Antibody Fv variants against an Escherichia coli prophage protein

The target is a putative structural component of a prophage from Escherichia coli.

Target sequence: MTEADLYPHLAHLASGQAESSVSVQIDVYAGTVTQARQIRQDAREAIMLLAPGSVSEMQDYIPENRCYRATLEFQVTV

Starting Fv: VH: QVQLVQSGAEVKKPGSSVKVSCKASGGSFSNSQYHWVRQAPGQGLEWIGKIFQFPGEINYNQKFKGRATITADKSTSTAYMELSSLRSEDTAVYYCARGGYKFTNLLAYWGQGTLVTVSS VL: QIQLTQSPSSLSASVGDRVTITCSASSGVLFVYWYQQKPGKAPKAWIYYTSKLQSGVPSRFSGSGSGTDYTLTISSLQPEDFATYYCQQSFNKLYTFGGGTKVEIK

Modelled complex:
């Protein structure tokens, strides 16, 4: 594995809340679920400066792309 | 080290199409987002769209839907942007940029730009 | 789509001045990113996650803000800081740039 092959990708989910709480979704992709989970953990550590709340995690397999996806969802008060 | 090298300048007539290429080296081509941003003379930056080849997601600025087509060829590590039905206001420098830096949506790496001139 | 409005569109300041550039979003965003562009060059990534400086960016630069209102500040303007600065957001997978602020040194 090289760093380039495991670089995660970020996506925002626009689901703004009426009371200044914003939901954020970060998706990461890798060839194994273990790698995807590790990259998600690295992302989770990187966003600690935002004091995230309501953190949840899920993972699934994307057959069309033959890859695993690990998702990090959290809320940020703005 | 990531480098983005774009195709050369083009002069086009109104109504024609242009296809600009962006060859990437350094880092994984398939695991990155590649963006297209243009800048008309004396004007600001305008986002055209992006391709996130793995998982196969493409998004466009609504202004360019129907005219812009963003593609990628992983065998050559090259992203493309084609703009059709060109008008004089499409005269601009077209940049490619790579996103996804440090789990952010920062456009950290930019190509040198491709001048596209549309004139009759 | 979210609109970003930068203010001012241009400014002139002396070396050593404190300069503040604002970026206002039409609706709340989570982060703003900043770019520096000098004439004839591609933009350079400058600030990410609203306040984090990209490698090589001098510590006189800072970024702040939340919700709809964001700023880039240069605490003591230097001759090499003459450039145009752009803010950018990417909420909901769609990217928008501000109109730019041109900083000129007297």
């Amino acid at each position: 594995m090289t760093e380039a092959d495991l670089y995660p990708h970020l996506a925002h989910l626009a689901s703004g809340q009426a009371e200044s709480s914003v939901s954020v979704q970060i998706d990461v992709y890798a060839g194994t679920v273990t790698q995807a989970r590790q990259i998600r953990q690295d992302a989770r550590e990187a966003i600690m400066l935002l004091a995230p709340g309501s953190v949840s995690e899920m993972q699934d397999y994307i057959p069309e792309n033959r890859c695993y996806r690990a998702t990090l969802e959290f809320q940020v008060t703005v | 080290q990531v480098q983005l090298v774009q195709s050369g300048a083009e002069v086009k007539k109104p109504g024609s199409s242009v296809k600009v290429s962006c060859k990437a080296s350094g880092g994984s081509f398939s695991n990155s987002q590649y963006h297209w941003v243009r800048q008309a003379p004396g004007q600001g930056l305008e986002w055209i769209g992006k391709i996130f080849q793995f998982p196969g997601e493409i998004n466009y600025n609504q202004k360019f839907k129907g005219r812009a087509t963003i593609t990628a060829d992983k065998s050559t590590s090259t992203a493309y942007m084609e703009l059709s039905s060109l008008r004089s206001e499409d005269t601009a420098v077209y940049y490619c940029a790579r996103g996804g830096y440090k789990f952010t949506n920062l456009l950290a790496y930019w190509g040198q730009g491709t001048l596209v001139t549309v004139s009759s | 789509q979210i609109q970003l409005t930068q203010s001012p569109s241009s400014l002139s300041a002396s070396v050593g001045d404190r300069v503040t550039i604002t970026c206002s979003a039409s609706s709340g965003v989570l982060f703003v990113y900043w770019y520096q562009q000098k004439p004839g060059k591609a933009p350079k990534a400058w600030i990410y996650y609203t306040s984090k400086l990209q490698s090589g960016v001098p510590s006189r630069f800072s970024g702040s803000g939340s919700g709809t209102d964001y700023t880039l500040t240069i605490s003591s303007l230097q001759p090499e800081d003459f450039a145009t600065y752009y803010c950018q957001q990417s909420f909901n997978k769609l990217y928008t740039f501000g109109g730019g602020t041109k900083v000129e040194i007297k």

The starting site covers the target's stretch from P8 to A14, strand residues V24, Y29 and C67, and helical residues including I39, D42, A43, L50 and N65. Binder residues carry H: or L: for the heavy or light chain, target residues have no prefix, and numbering is sequential along each chain. All structures here are modeled, so every effect on binding is a prediction rather than a measurement.

The first step is H:P55Y in CDR-H2, where the proline rests against Y29 and its backbone hydrogen-bonds to N65. The variant underperforms the start in silico and has no reliable pose. Tyrosine may be too bulky here, or the loop may need proline's rigidity. The start remains the working design.

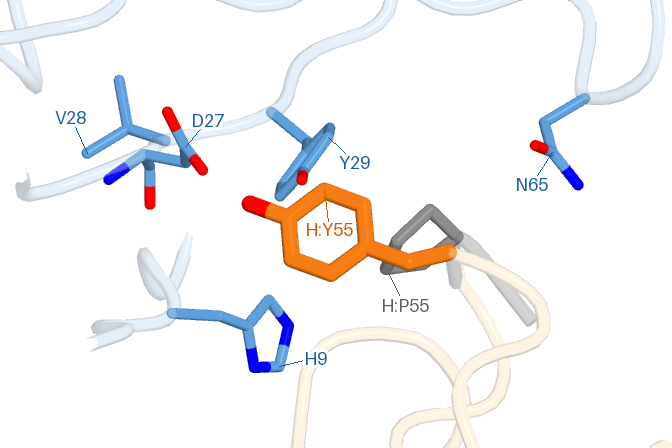
H:P55Y is overlaid on the earlier pose near Y29 and N65, with the old side chain gray, the new one orange and target residues blue. In every panel, a dashed line is a polar contact in that particular model; the discussion ignores those that don't recur across predictions.

H:N31K replaces a CDR-H1 asparagine that lies against H9 and hydrogen-bonds to it through the backbone. The swap is predicted to be harmful and is dropped. The binder cannot be placed with confidence, so a poor fit for the long, charged lysine is only a guess.

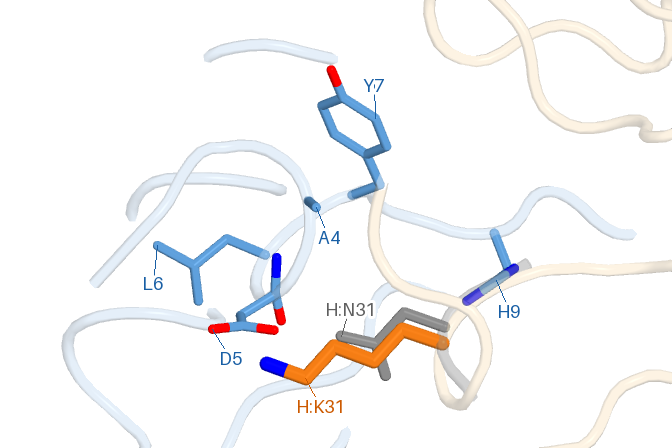
H:N31K is overlaid on the earlier pose beside D5, Y7 and H9.

The next step combines H:N31S, H:F103I and L:N92S. H:N31 touches H9, H:F103 in CDR-H3 sits among P8, L10, I39, D42 and A43, and L:N92 in CDR-L3 hydrogen-bonds to the A14 backbone. The set underperforms in silico and is not kept. Its pose is uncertain; losing the phenylalanine's broad packing is a plausible but unisolated cause.

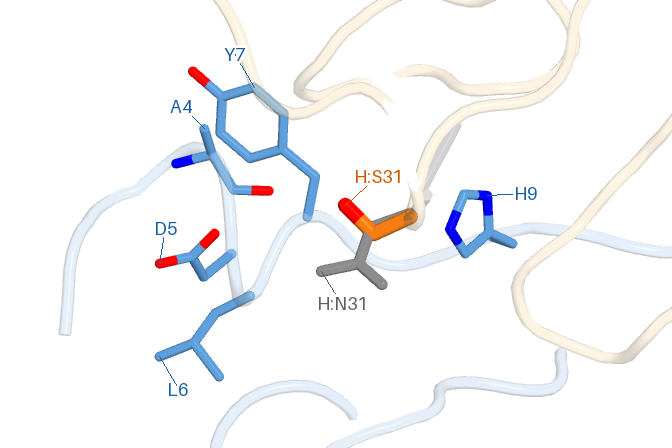
H:N31S appears on the earlier pose near D5, Y7 and H9.

H:F52H, H:R98V and L:N92M alter a CDR-H2 ring lying on H9 and Y29, a CDR-H3 arginine grazing Y7, and the asparagine bonded to A14. Together they are predicted to be harmful and are discarded. No dependable pose shows which swap is responsible.

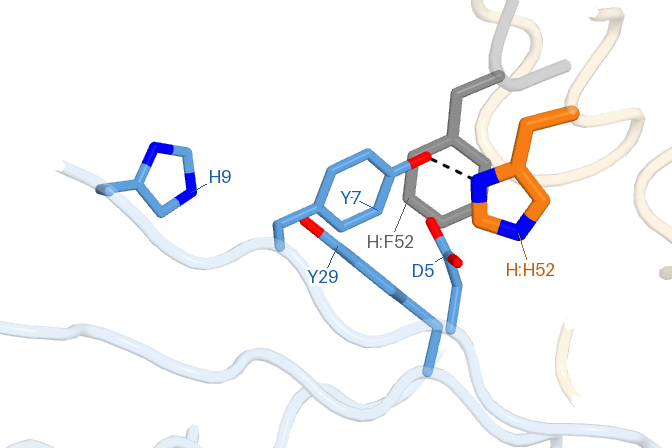
H:F52H is shown with D5, Y7, H9 and Y29.

H:F54Q puts an amide where a CDR-H2 phenylalanine meets Y29, N65 and C67. It underperforms in silico, leaving the working design unchanged. The new contacts are unresolved, but the result suggests that this patch prefers a hydrophobic partner.

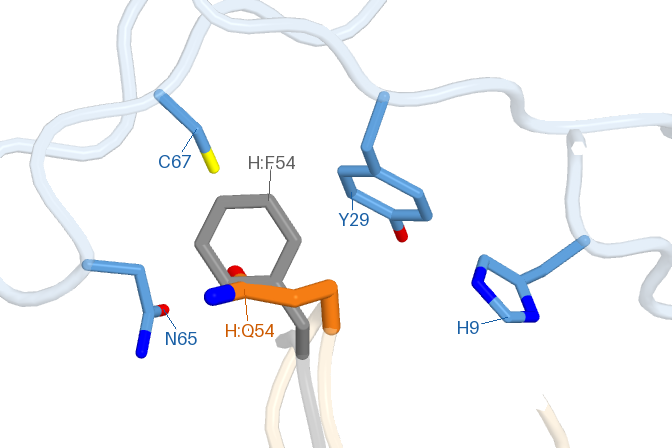
H:F54Q is laid onto the earlier pose beside Y29, N65 and C67.

H:S28W, H:F52Y and L:F91E come together. H:S28 in CDR-H1 brushes A4 and D5, H:F52 contacts H9 and Y29, and L:F91 in CDR-L3 leans on A14. The combination is predicted to be harmful and is set aside. Without a settled pose, the effects of added bulk and added charge cannot be separated.

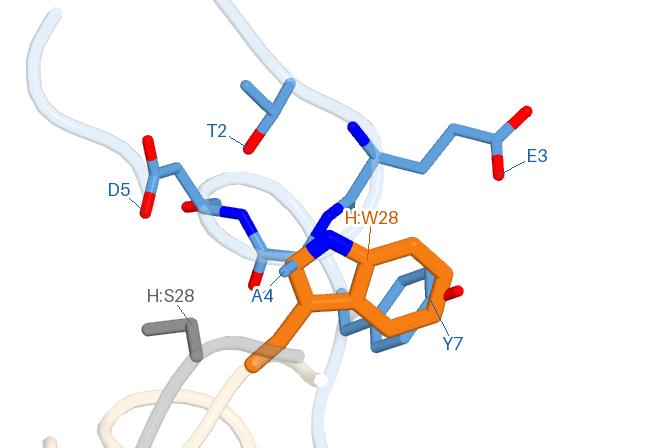
H:S28W is overlaid on the earlier pose near E3, A4 and D5.

L:F91L alone trades the ring on A14 for a smaller hydrophobic group. It is predicted to be harmless but no improvement, so phenylalanine stays. The pose shifts, the leucine finds no stable partner, and H:F54 gains contact with A30, perhaps offsetting the loss.

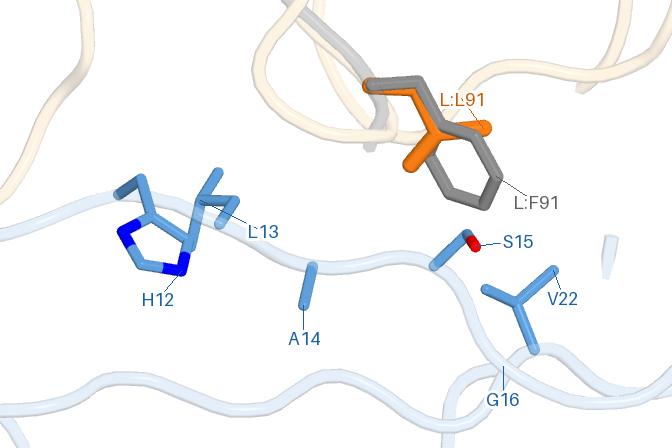
L:F91L is shown near H12, A14 and V22.

H:S32Y, H:F103I and H:N105V change a CDR-H1 serine whose backbone bonds to H9, the broadly packed CDR-H3 ring, and a CDR-H3 asparagine bonded to H12. The variant roughly matches the working design in silico and is not adopted. In a shifted pose, H:Y32 meets E3, H:I103 has no lasting contact, and H:V105 skims D5 and L6. H:F52 leaves H9 and Y29 for D5, while H:E57 hydrogen-bonds to Y7, so new contacts may compensate for old ones.

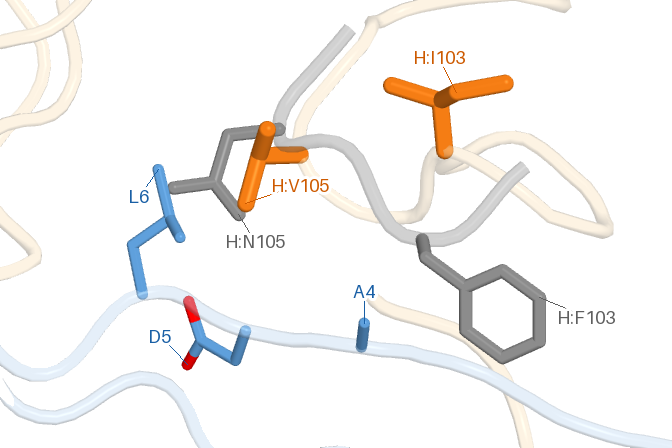
H:F103I and H:N105V appear near A4, D5 and L6, with the old binder laid onto the new pose.

Next come H:S32D, H:F54Y and H:L106Y. The serine has its backbone bond to H9, the phenylalanine touches Y29, N65 and C67, and the CDR-H3 leucine has no consistent partner. This variant outperforms the start in silico and becomes the working design. The binder shifts: H:Y54 covers Y29, A30 and C67, L:F91 gains L10, and H:F52 loses Y29. Neither H:D32 nor H:Y106 holds a steady contact, so the benefit may come from the overall repositioning.

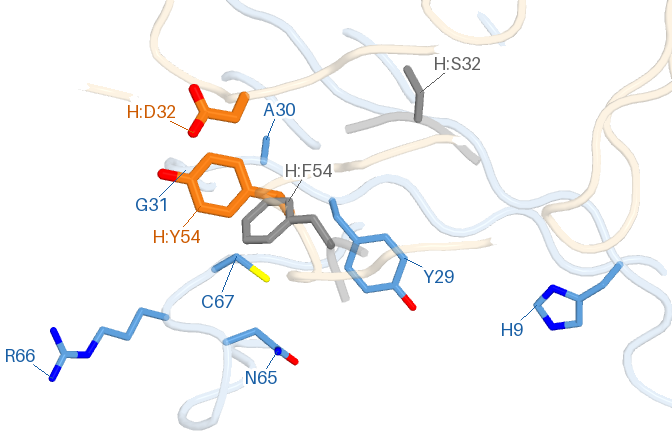
H:F54Y and H:S32D are shown with H9, Y29, A30 and C67.

H:F52I, L:Y49N and L:F91V each remove a ring. In the current pose H:F52 lies on D5, L:Y49 in CDR-L2 on A46, and L:F91 on P8, L10 and V24. The step is predicted to be very harmful and is rejected. No credible pose emerges, possibly because packing is thinned in several places at once.

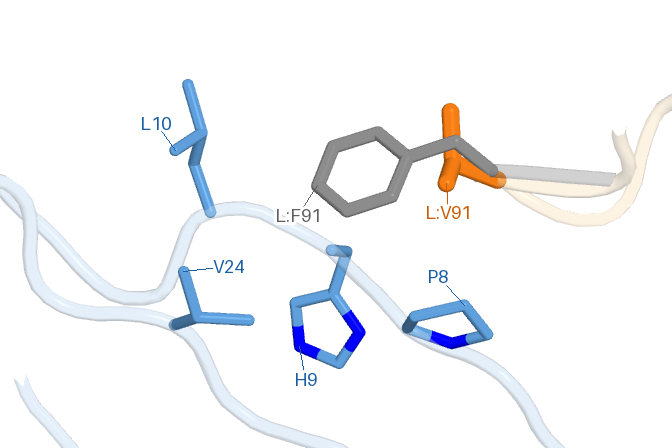
L:F91V is overlaid on the earlier pose beside P8, L10 and V24.

H:S28Y, H:F52Y and H:Y54L change a serine now without a steady partner, the ring on D5, and the tyrosine over Y29, A30 and C67. The set is predicted to be helpful and is carried forward. H:Y52 keeps D5, packs against Y29 and hydrogen-bonds to its backbone. H:L54 covers the same patch as before, H:Y28 only grazes M1, and L:Y49 gains L49. The new hydrogen bond may contribute, although H:F52Y also belonged to an earlier losing set, so context may matter.

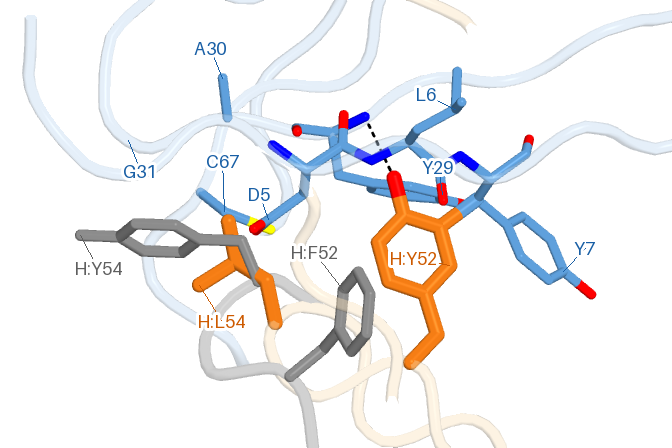
H:Y54L and H:F52Y are shown with D5, Y29, A30 and C67.

H:Y52G removes the side chain that spans D5 and Y29 and bonds to the Y29 backbone. It underperforms in silico by a wide margin, so tyrosine stays. The pose becomes uncertain, probably reflecting the lost packing and hydrogen bond, and perhaps a more flexible loop.

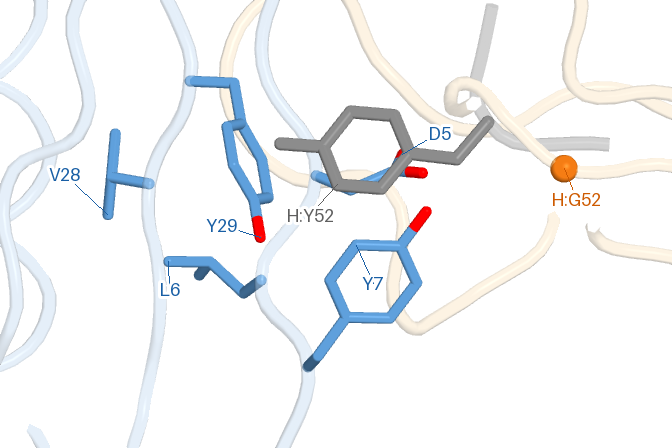
H:Y52G is shown beside D5, Y7 and Y29.

L:F31L shrinks a CDR-L1 residue that lies across the helical I47, L49 and L50. This swap is predicted to be harmful and is not kept. Leucine only brushes L49 and L50, and L:K52 loses its contact with L49. The patch seems to need the ring's reach as well as its hydrophobicity.

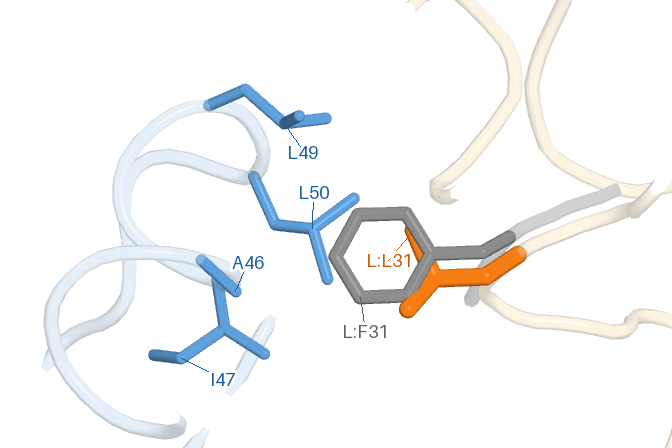
L:F31L is shown against A46, I47, L49 and L50.

H:Y28R, H:E57V and L:L30Q replace the tyrosine grazing M1, a CDR-H2 glutamate with no steady partner, and a CDR-L1 leucine nestled among V24, L50 and F74. In silico the variant underperforms severely and is dropped. It has no trustworthy pose. A polar glutamine in that hydrophobic cluster is a likely cause, though it is not tested alone.

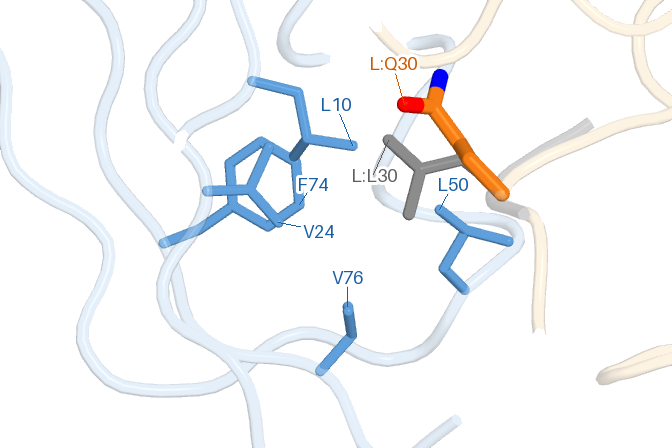
L:L30Q is laid onto the earlier pose among V24, L50 and F74.

H:N105P changes a CDR-H3 residue that now only skims L6. It outperforms the working design in silico and is carried forward. Proline packs against L6, while the backbone bond from H:P55 to N65 is lost. Its compact nonpolar ring probably suits the leucine and may also steady the loop.

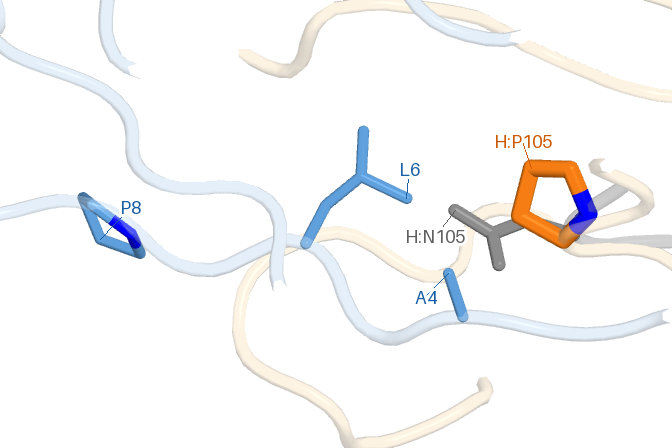
H:N105P is shown with A4, L6 and P8.

H:Q33D, H:Y52F and H:Y101V are applied together. H:Q33 in CDR-H1 touches E3 and hydrogen-bonds to D5, H:Y52 lies on D5 and Y29 and bonds to the E3 and Y29 backbones, and H:Y101 in CDR-H3 has no stable contact. The set is predicted to be neutral and is not adopted. In a shifted pose, H:D33 and H:V101 lack steady partners, H:F52 meets A4 and D5, and H:L54 loses Y29. H:P55 regains its bond to N65 and packs against it, which may partly compensate, but the contacts do not fully explain the tie.

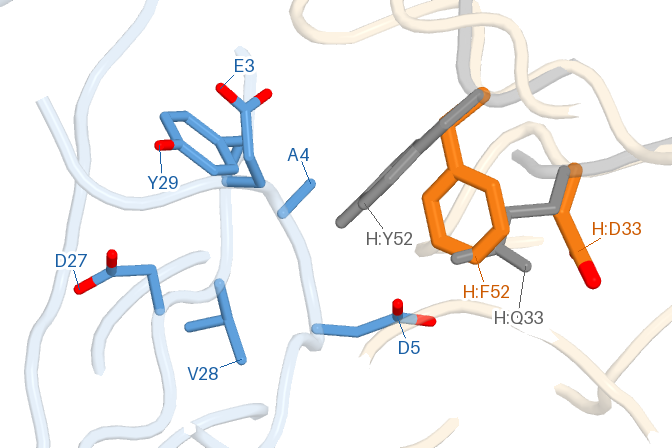
H:Y52F and H:Q33D are shown near E3, A4, D5 and Y29.

The best design carries H:S28Y, H:S32D, H:F52Y, H:F54L, H:N105P and H:L106Y. It far outperforms the start in silico, with moderate confidence in its modeled interface.

Final Fv: VH: QVQLVQSGAEVKKPGSSVKVSCKASGGYFSNDQYHWVRQAPGQGLEWIGKIYQLPGEINYNQKFKGRATITADKSTSTAYMELSSLRSEDTAVYYCARGGYKFTPYLAYWGQGTLVTVSS VL: QIQLTQSPSSLSASVGDRVTITCSASSGVLFVYWYQQKPGKAPKAWIYYTSKLQSGVPSRFSGSGSGTDYTLTISSLQPEDFATYYCQQSFNKLYTFGGGTKVEIK

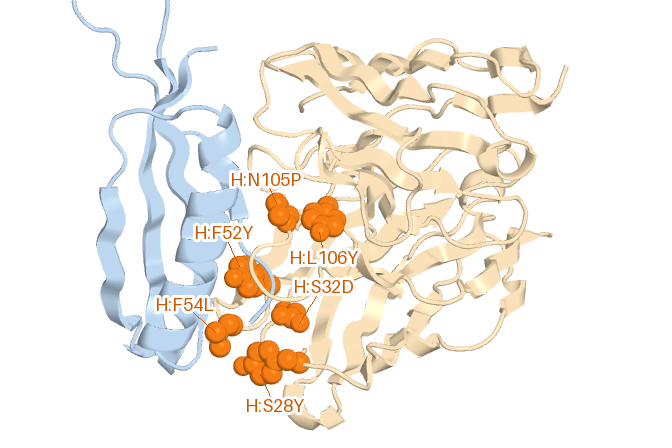
The whole complex shows the target in pale blue, the binder in pale orange and side chains that differ from the start as orange spheres.

The predictions favor a binder that covers the target's hydrophobic patches and hydrogen-bonds along its N-terminal stretch. Single swaps support tyrosine over glycine at H:52 against D5 and Y29, phenylalanine over leucine at L:31 on I47, L49 and L50, and proline over asparagine at H:105 beside L6. Near Y29, they favor proline at H:55 and a hydrophobic residue at H:54, where tyrosine and leucine both appear in improved designs.

Other preferences rest on modeled contacts and combined swaps. They include leucine at L:30 among V24, L50 and F74, and aromatic rings at L:49 on A46 and at L:91 on Y7, P8 and V24. H:F103 bridges A4, L6, I26 and the helix around A43, although a shifted pose tolerates isoleucine. On the polar side, H:D32 bonds to the T2 backbone, H:Q33 bonds to D5, H:K50 forms a salt bridge with D5, and the backbones of L:N92 and L:K93 pair with that of L6.

The predictions argue against stripping the side chain from H:52, shrinking L:F31, placing tyrosine at H:55, removing several interface rings together, or putting polar groups on the hydrophobic patches. Because the modeled pose moves readily, each preference is best rechecked when neighboring residues change.